Substitutions in a minibinder against a bacterial peptidyl-prolyl cis-trans isomerase

Target, a bacterial peptidyl-prolyl cis-trans isomerase: MAAAPTTEKLPSGVIVEHVTQGTGAQPAADDVVKVNYRGTLPNGTEFDSSAKHGGPATFPLNRVIPCWTQGVQKMKVGGKAKLTCPAATAYGERGVGPIPPNTDLTFEVELVGIVK

Starting binder, 94 residues: HLSMKEKEEYIEELANKWLKIANGFSKEELIDELSIKLREFMISEGYEEEDQEFFVEYFRKELREIEDPKEKAEKFRNGLKMALHAKPLLKGAR

This is the structural model for those sequences.
Amino acid sequence: MAAAPTTEKLPSGVIVEHVTQGTGAQPAADDVVKVNYRGTLPNGTEFDSSAKHGGPATFPLNRVIPCWTQGVQKMKVGGKAKLTCPAATAYGERGVGPIPPNTDLTFEVELVGIVK
Amino acid sequence: HLSMKEKEEYIEELANKWLKIANGFSKEELIDELSIKLREFMISEGYEEEDQEFFVEYFRKELREIEDPKEKAEKFRNGLKMALHAKPLLKGAR
């Protein structure tokens, strides 16, 4: 697959911009995924990253914020994507911690693997 | 109420303790003890029981693939860090 990005906009408003297309398996909603990620606020400030926890993190895809559930399913193992998350697909009107209410988020995600 | 920095310091102290003593445990004993400590930390952070069960189960699976007790303790450090920082990504964060 060429390195040219492919961008998908999902019905929820989530945008998946493939930076590197993966060649491996594509996860389903009930899969467990292993990812590297970096989350940023609209002003570019990082609010979290897997690097802070010593490497890739593992999540059940059906128990994470809707942006990830929907967006990571579009990726294949080995791929990298930028997920743009409308607030409604992330933390909504309440916010959480360093994330204000009604804040759209960006995640840089690398899908390292699918764990059974 | 501990600050995020204080929680990070607590995690390092706990992980360093287990790193020092890991070689004194059998494989199953170490897996069990680290799993109990991870669950206790997740409880203190307010995780729902289903998420506790999920993450502890996968943590145990990961530890079974690691032969070196010190590497198990390092994996424990990373598990605690993930539990501290990744909670907001879970839809059950309320």

All structures here are computed, and so is every verdict on whether a change strengthens, weakens or maintains binding; nothing is measured.

The starting binder serves as the reference for the first design, F54→A/L89→K. Binder F54, in helix 3, rests on target V32, F59 and P60. Binder L89, in helix 4, sits among target Y37, F59, W68 and F107, and its backbone hydrogen-bonds to target I65 and Y91. Predicted affinity is lower, and no reliable bound arrangement emerges. Putting a charge in an aromatic pocket and removing a hydrophobic ring could each be costly.

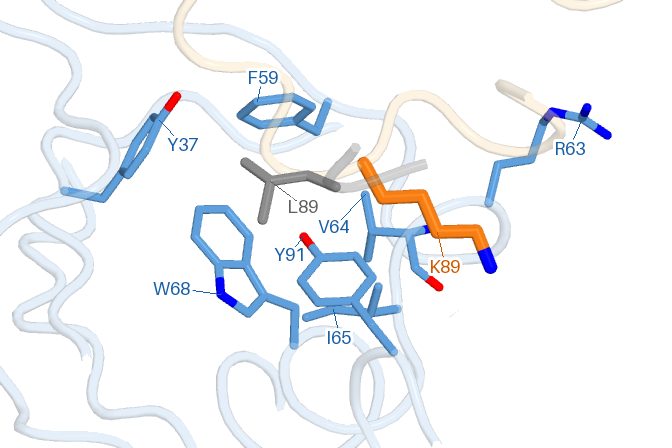
L89→K, overlaid on the reference pose near target Y37, F59, I65 and W68, with the old side chain gray, the new one orange and target residues blue. The close-ups each come from a single predicted structure, whose polar contacts are dashed; the text counts only contacts that most of the models share.

D51→S changes a helix 3 aspartate that forms a salt bridge with target R63. Predicted binding is weaker, and the binder's placement becomes uncertain. Serine is probably too small to offer the arginine much in place of the lost charge.

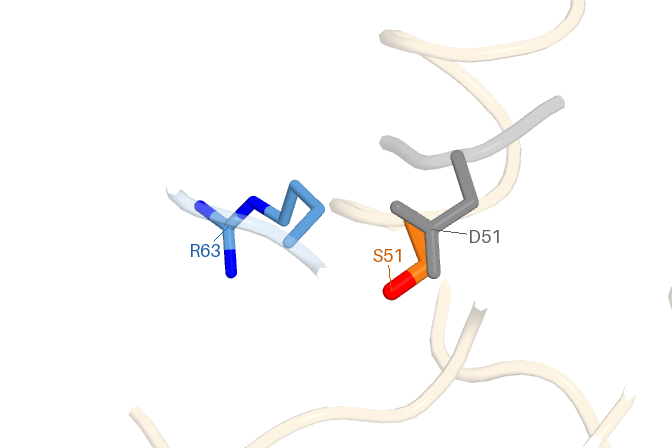
D51→S beside target R63.

L89→I/L90→D/R94→M alters the binder's pocket leucine, the loop leucine that grazes target F59, R63 and V64, and a terminal arginine with no persistent contact. Predicted affinity falls, again without a dependable pose. Branched isoleucine may fit the pocket poorly, or aspartate may be unwelcome beside hydrophobic residues.

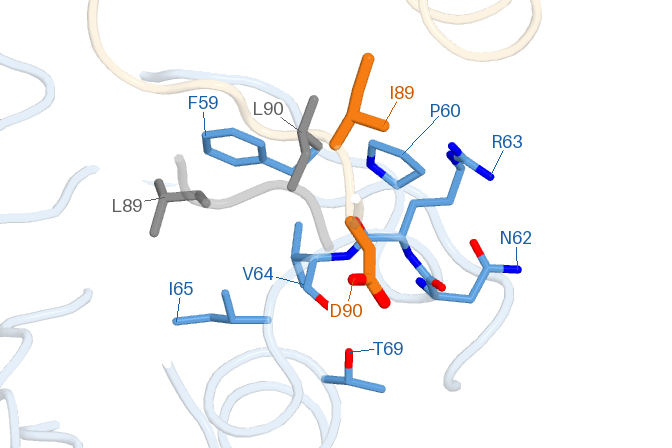
L89→I and L90→D, overlaid on the reference pose near target F59, R63, V64 and I65.

In E50→Q/D51→E/P88→I, both original acids form salt bridges with target R63, while the helix 4 proline touches target Y91 and V96. Predicted binding is essentially unchanged. Binder Q50 hydrogen-bonds to R63, E51 keeps a salt bridge, and I88 additionally reaches target F47, while binder L89 loses its hydrogen bond to target Y91. Small gains and losses may cancel, and the reference stays.

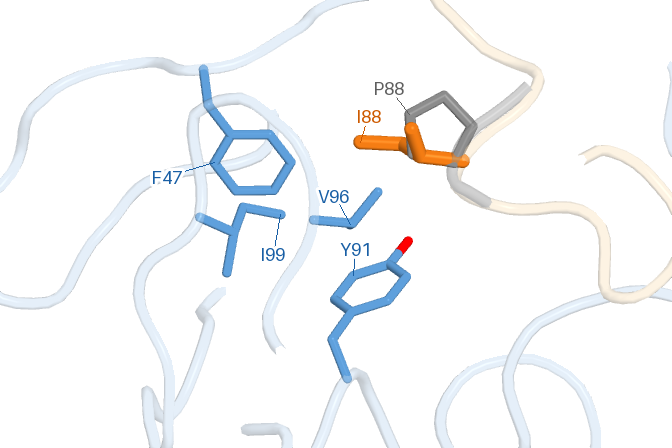
P88→I with target F47, Y91, V96 and I99.

K81→Y replaces a helix 4 lysine that only brushes target K52 and H53. Predicted affinity holds level, so the substitution is not kept. The tyrosine lies against H53 and binder L90 gains a backbone hydrogen bond to target Y91, but binder M82 loses touch with target A57.

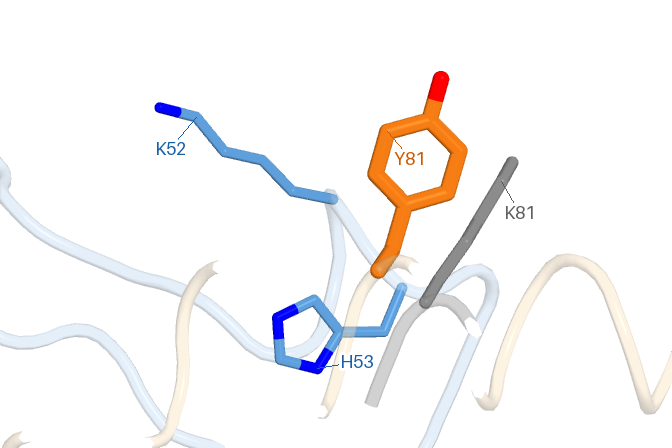
K81→Y near target K52 and H53.

M82→F changes the neighboring methionine, which lies against target H53 and A57. Predicted binding is much stronger, and this design becomes the reference. Phenylalanine keeps those contacts and extends to target F59. A broad, rigid ring probably fills this surface better than a flexible methionine, outweighing the loss of the hydrogen bond from binder L89 to target Y91.

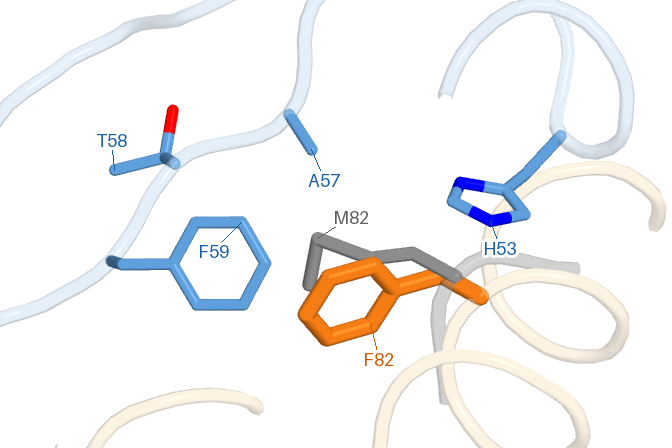
M82→F with target H53, A57, T58 and F59.

F82→N/P88→L/A93→E changes that ring, the proline against target Y91 and V96, and a loop alanine with a backbone hydrogen bond to target R94. The predicted affinity is lower. Binder N82 only skims target H53, A57 and T58, and E93 makes no lasting contact. Binder L88 touches target V96 and hydrogen-bonds through its backbone to target Y91. Losing the ring at 82 is a likely cause, though it is not isolated here.

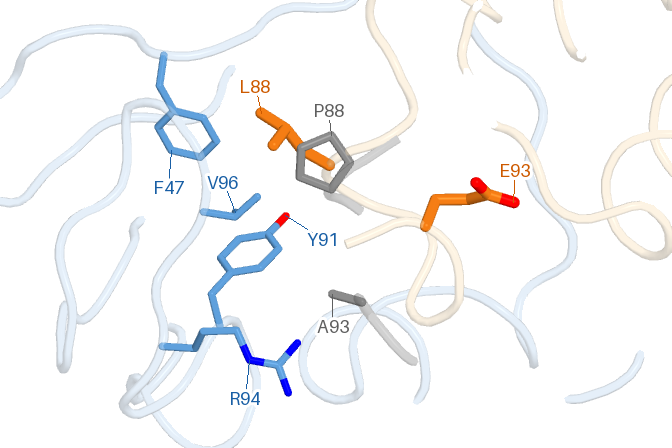
P88→L and A93→E near target F47, Y91, R94 and V96.

P88→L is next made alone, replacing the proline that touches target Y91 and V96. Predicted binding strengthens, and the design is the new reference. Leucine spans target V96 and P98 and makes the backbone hydrogen bond to target Y91. A larger aliphatic side chain seems to suit this hydrophobic loop, which suggests that the previous loss came from the other substitutions.

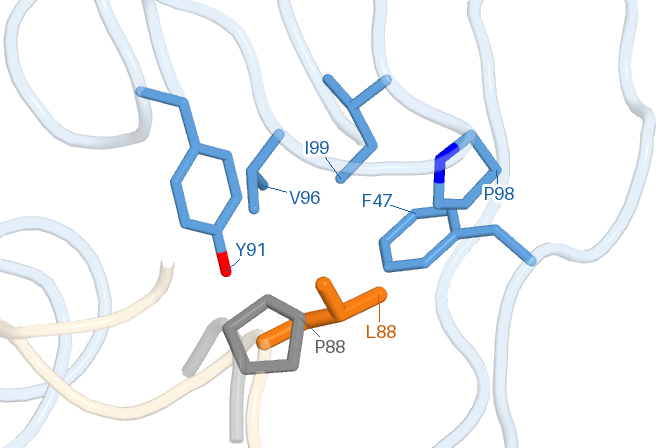
P88→L with target Y91, V96 and P98.

N78→L/A93→Y replaces a helix 4 asparagine resting on target H53 and the alanine bonded to target R94. Predicted affinity drops. Binder L78 makes only glancing contact with target H53 and G54, and Y93 trades the hydrogen bond for contact with target V96. Either exchange could be responsible.

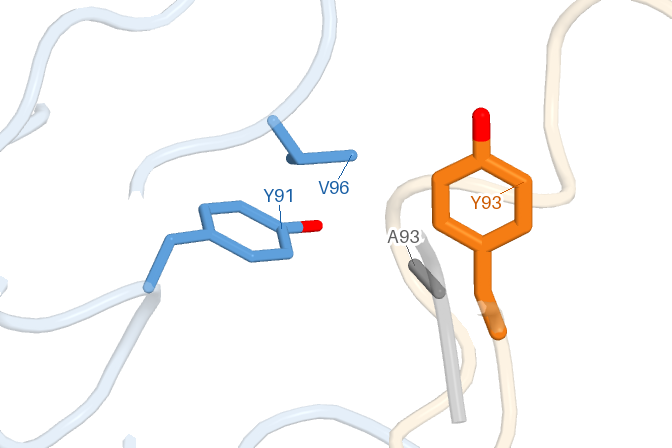
A93→Y near target Y91 and V96.

K27→R changes a helix 2 residue that makes no regular contact with the target. Predicted binding is about the same, and the reference stands. The arginine also stays clear of the target and preserves the charge.

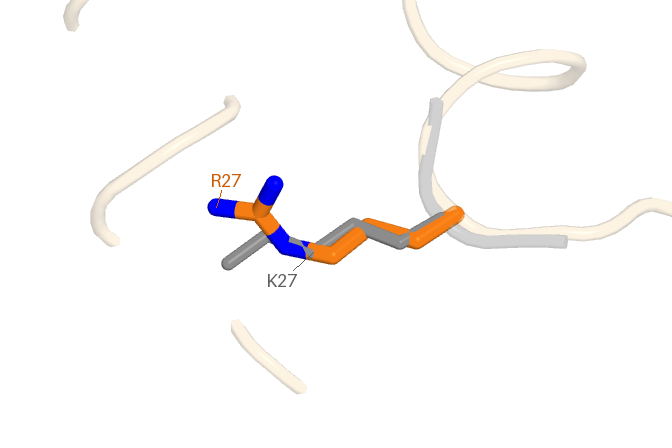
K27→R, with no target residue close enough to draw.

E50→R/D51→Y/A93→S removes both helix 3 acids paired with target R63 and changes the alanine bonded to target R94. The result is weaker predicted binding. Binder Y51 leans on R63, but R50 brings a positive charge close to it, and S93 has no stable contact. Replacing attraction with repulsion is the most plausible explanation.

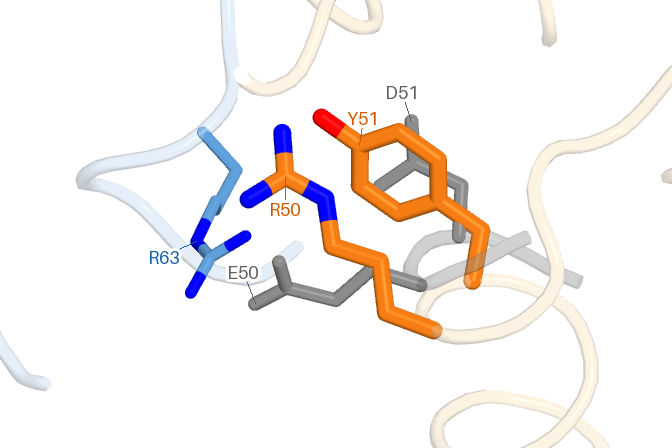
E50→R and D51→Y around target R63.

K81→H/K91→Y replaces two binder lysines. In this reference K81 touches target H53, while loop residue K91 lies along target R63 and V64 and hydrogen-bonds to the backbones of N62 and R63. Predicted affinity is lower. Binder H81 still touches H53, but the new tyrosine at 91 disengages, and binder L88 shifts from target P98 toward target Y91. The lost loop contacts probably account for the decline.

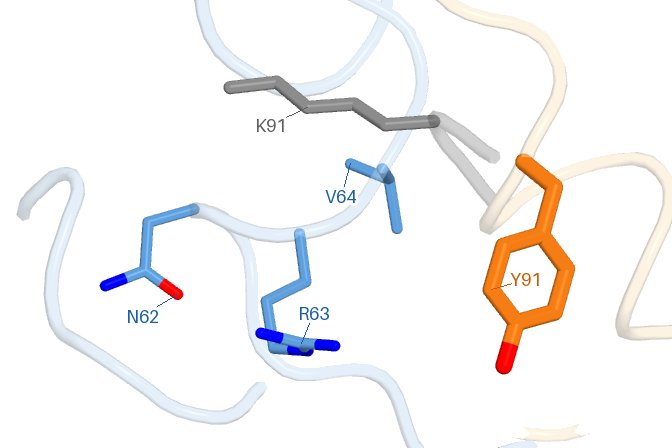
Binder K91→Y near target N62, R63 and V64.

E53→K/F55→Y/K81→Y changes a helix 3 glutamate with no sustained contact, a phenylalanine resting on target P60, and the lysine against target H53. Predicted affinity is higher, and all three substitutions enter the reference. Binder Y55 lies on target T58 and hydrogen-bonds to its backbone, and binder F54 now touches T58 too. Binder Y81 keeps the H53 contact, and K53 remains unengaged. The hydrogen bonds from binder K91 to target N62 and from binder A93 to target R94 disappear. The hydroxyl at 55 is a plausible contributor, since K81→Y alone made no difference earlier, but the credit cannot be assigned.

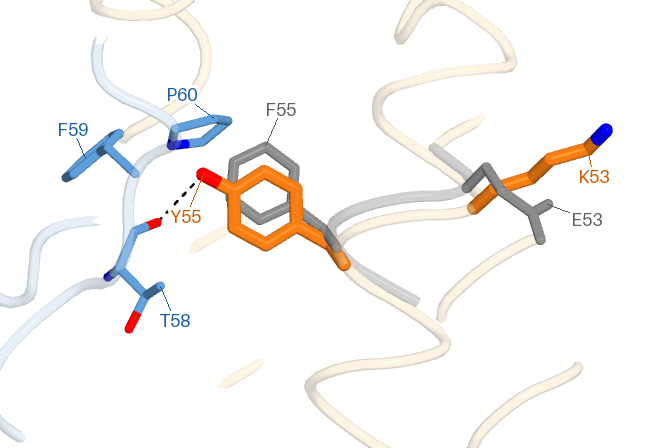
F55→Y and E53→K near target T58, F59 and P60.

E48→K/F54→L alters a loop glutamate salt-bridged to target R63 and the ring covering target V32, T58 and P60. Predicted binding weakens. Binder K48 has no consistent partner, and L54 retains only P60. Binder Y58 moves onto target V32 and V115 but gives up its hydrogen bond to target T58. Leucine may be too small for this patch, and the charge reversal may add to the cost.

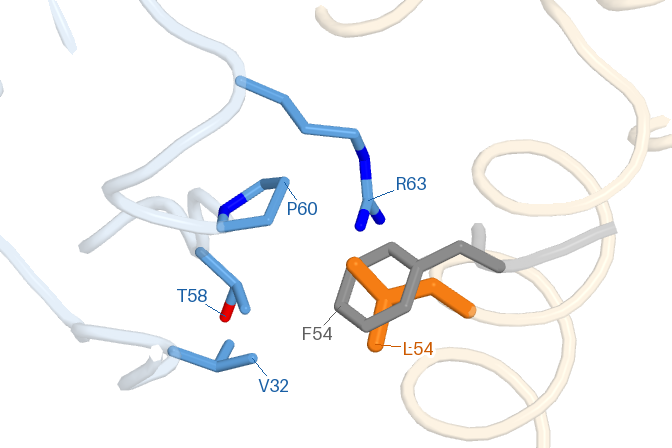
F54→L with target V32, T58, P60 and R63.

E48→P/D51→L replaces two acids that each form a salt bridge with target R63. Predicted binding is stronger, and the reference takes both substitutions. Binder P48 stays off the target, while L51 lies against R63. Binder Y58 gains contact with target V115 and binder L90 with target F59, although binder F54 leaves target T58. Leucine can cover the arginine's aliphatic stem, as serine presumably could not, while binder E50 still supplies a countercharge. Proline may also stiffen the loop, and the two effects are not separated.

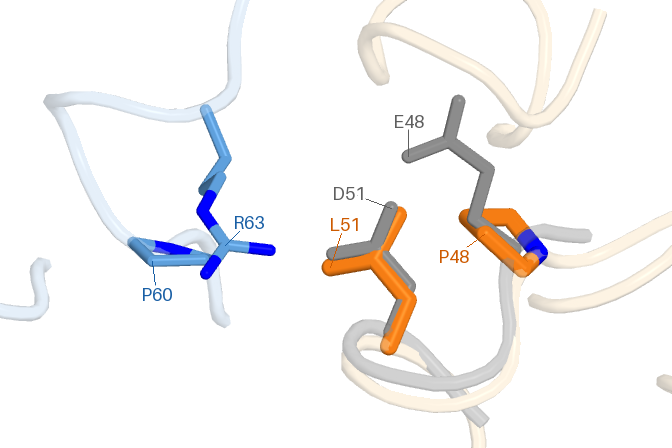
D51→L and E48→P near target P60 and R63.

L19→A/H85→F changes a helix 1 leucine outside the interface and a helix 4 histidine now resting on target K52. Predicted affinity is comparable, and neither substitution is kept. Binder A19 stays outside the interface and F85 touches the same lysine, so either ring seems adequate there.

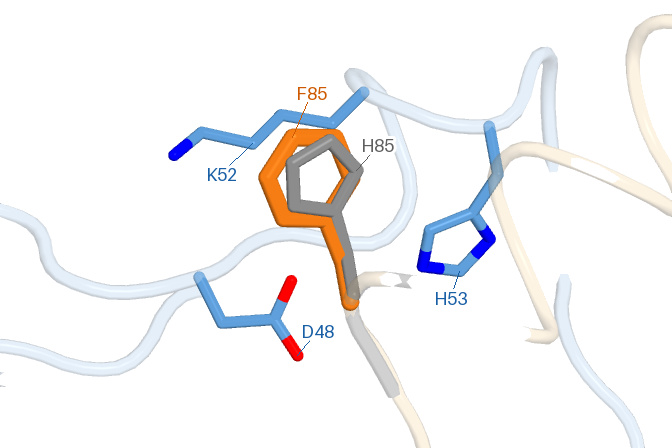
H85→F near target D48, K52 and H53.

L88→I replaces the leucine that spans target V96 and P98 and hydrogen-bonds to target Y91. Predicted binding shows no clear change, leaving the reference in place. Isoleucine keeps V96 and the hydrogen bond, and exchanges P98 for contact with target F47 and Y91. The site appears to accept either shape.

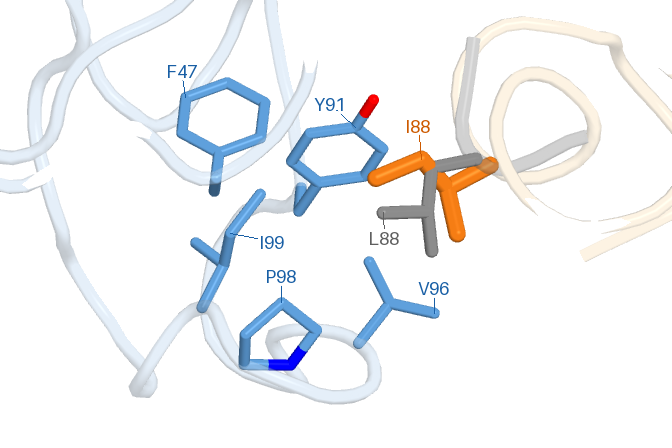
L88→I with target F47, Y91, V96 and P98.

The best design carries E48→P/D51→L/E53→K/F55→Y/K81→Y/M82→F/P88→L. Its predicted binding is far stronger than that of the starting binder, and its interface is modelled with confidence.

Final binder: HLSMKEKEEYIEELANKWLKIANGFSKEELIDELSIKLREFMISEGYPEELQKFYVEYFRKELREIEDPKEKAEKFRNGLYFALHAKLLLKGAR

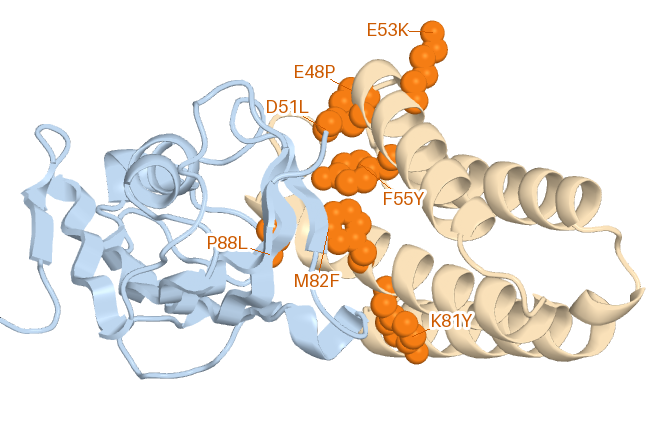
The final complex, with the target pale blue, the binder pale orange and side chains that differ from the start as orange spheres.

The predictions favor a largely hydrophobic helix 4. Binder L89 occupies the pocket of target Y37, F59, I65, W68 and F107, and phenylalanine at 82 across target H53, A57 and F59 gives the clearest single gain. Leucine or isoleucine suits binder position 88 beside target V96. Binder N78, Y81 and H85 line target K52 and H53, with some latitude at 81 and 85, while binder L90 and K91 hold the following loop against target F59, R63 and V64.

On helix 3, the predictions favor phenylalanine at 54 over target V32 and P60, and tyrosines at 55 and 58 that hydrogen-bond to target T58. Target R63 appears well served by glutamate at binder position 50 with leucine at 51, so additional salt bridges are not required. They disfavor serine at 51. Designs with a positive charge beside R63, a smaller residue at 54, asparagine at 82, lysine or isoleucine at 89, or tyrosine at binder position 91 also have weaker predicted binding, although each of these appears only alongside other substitutions.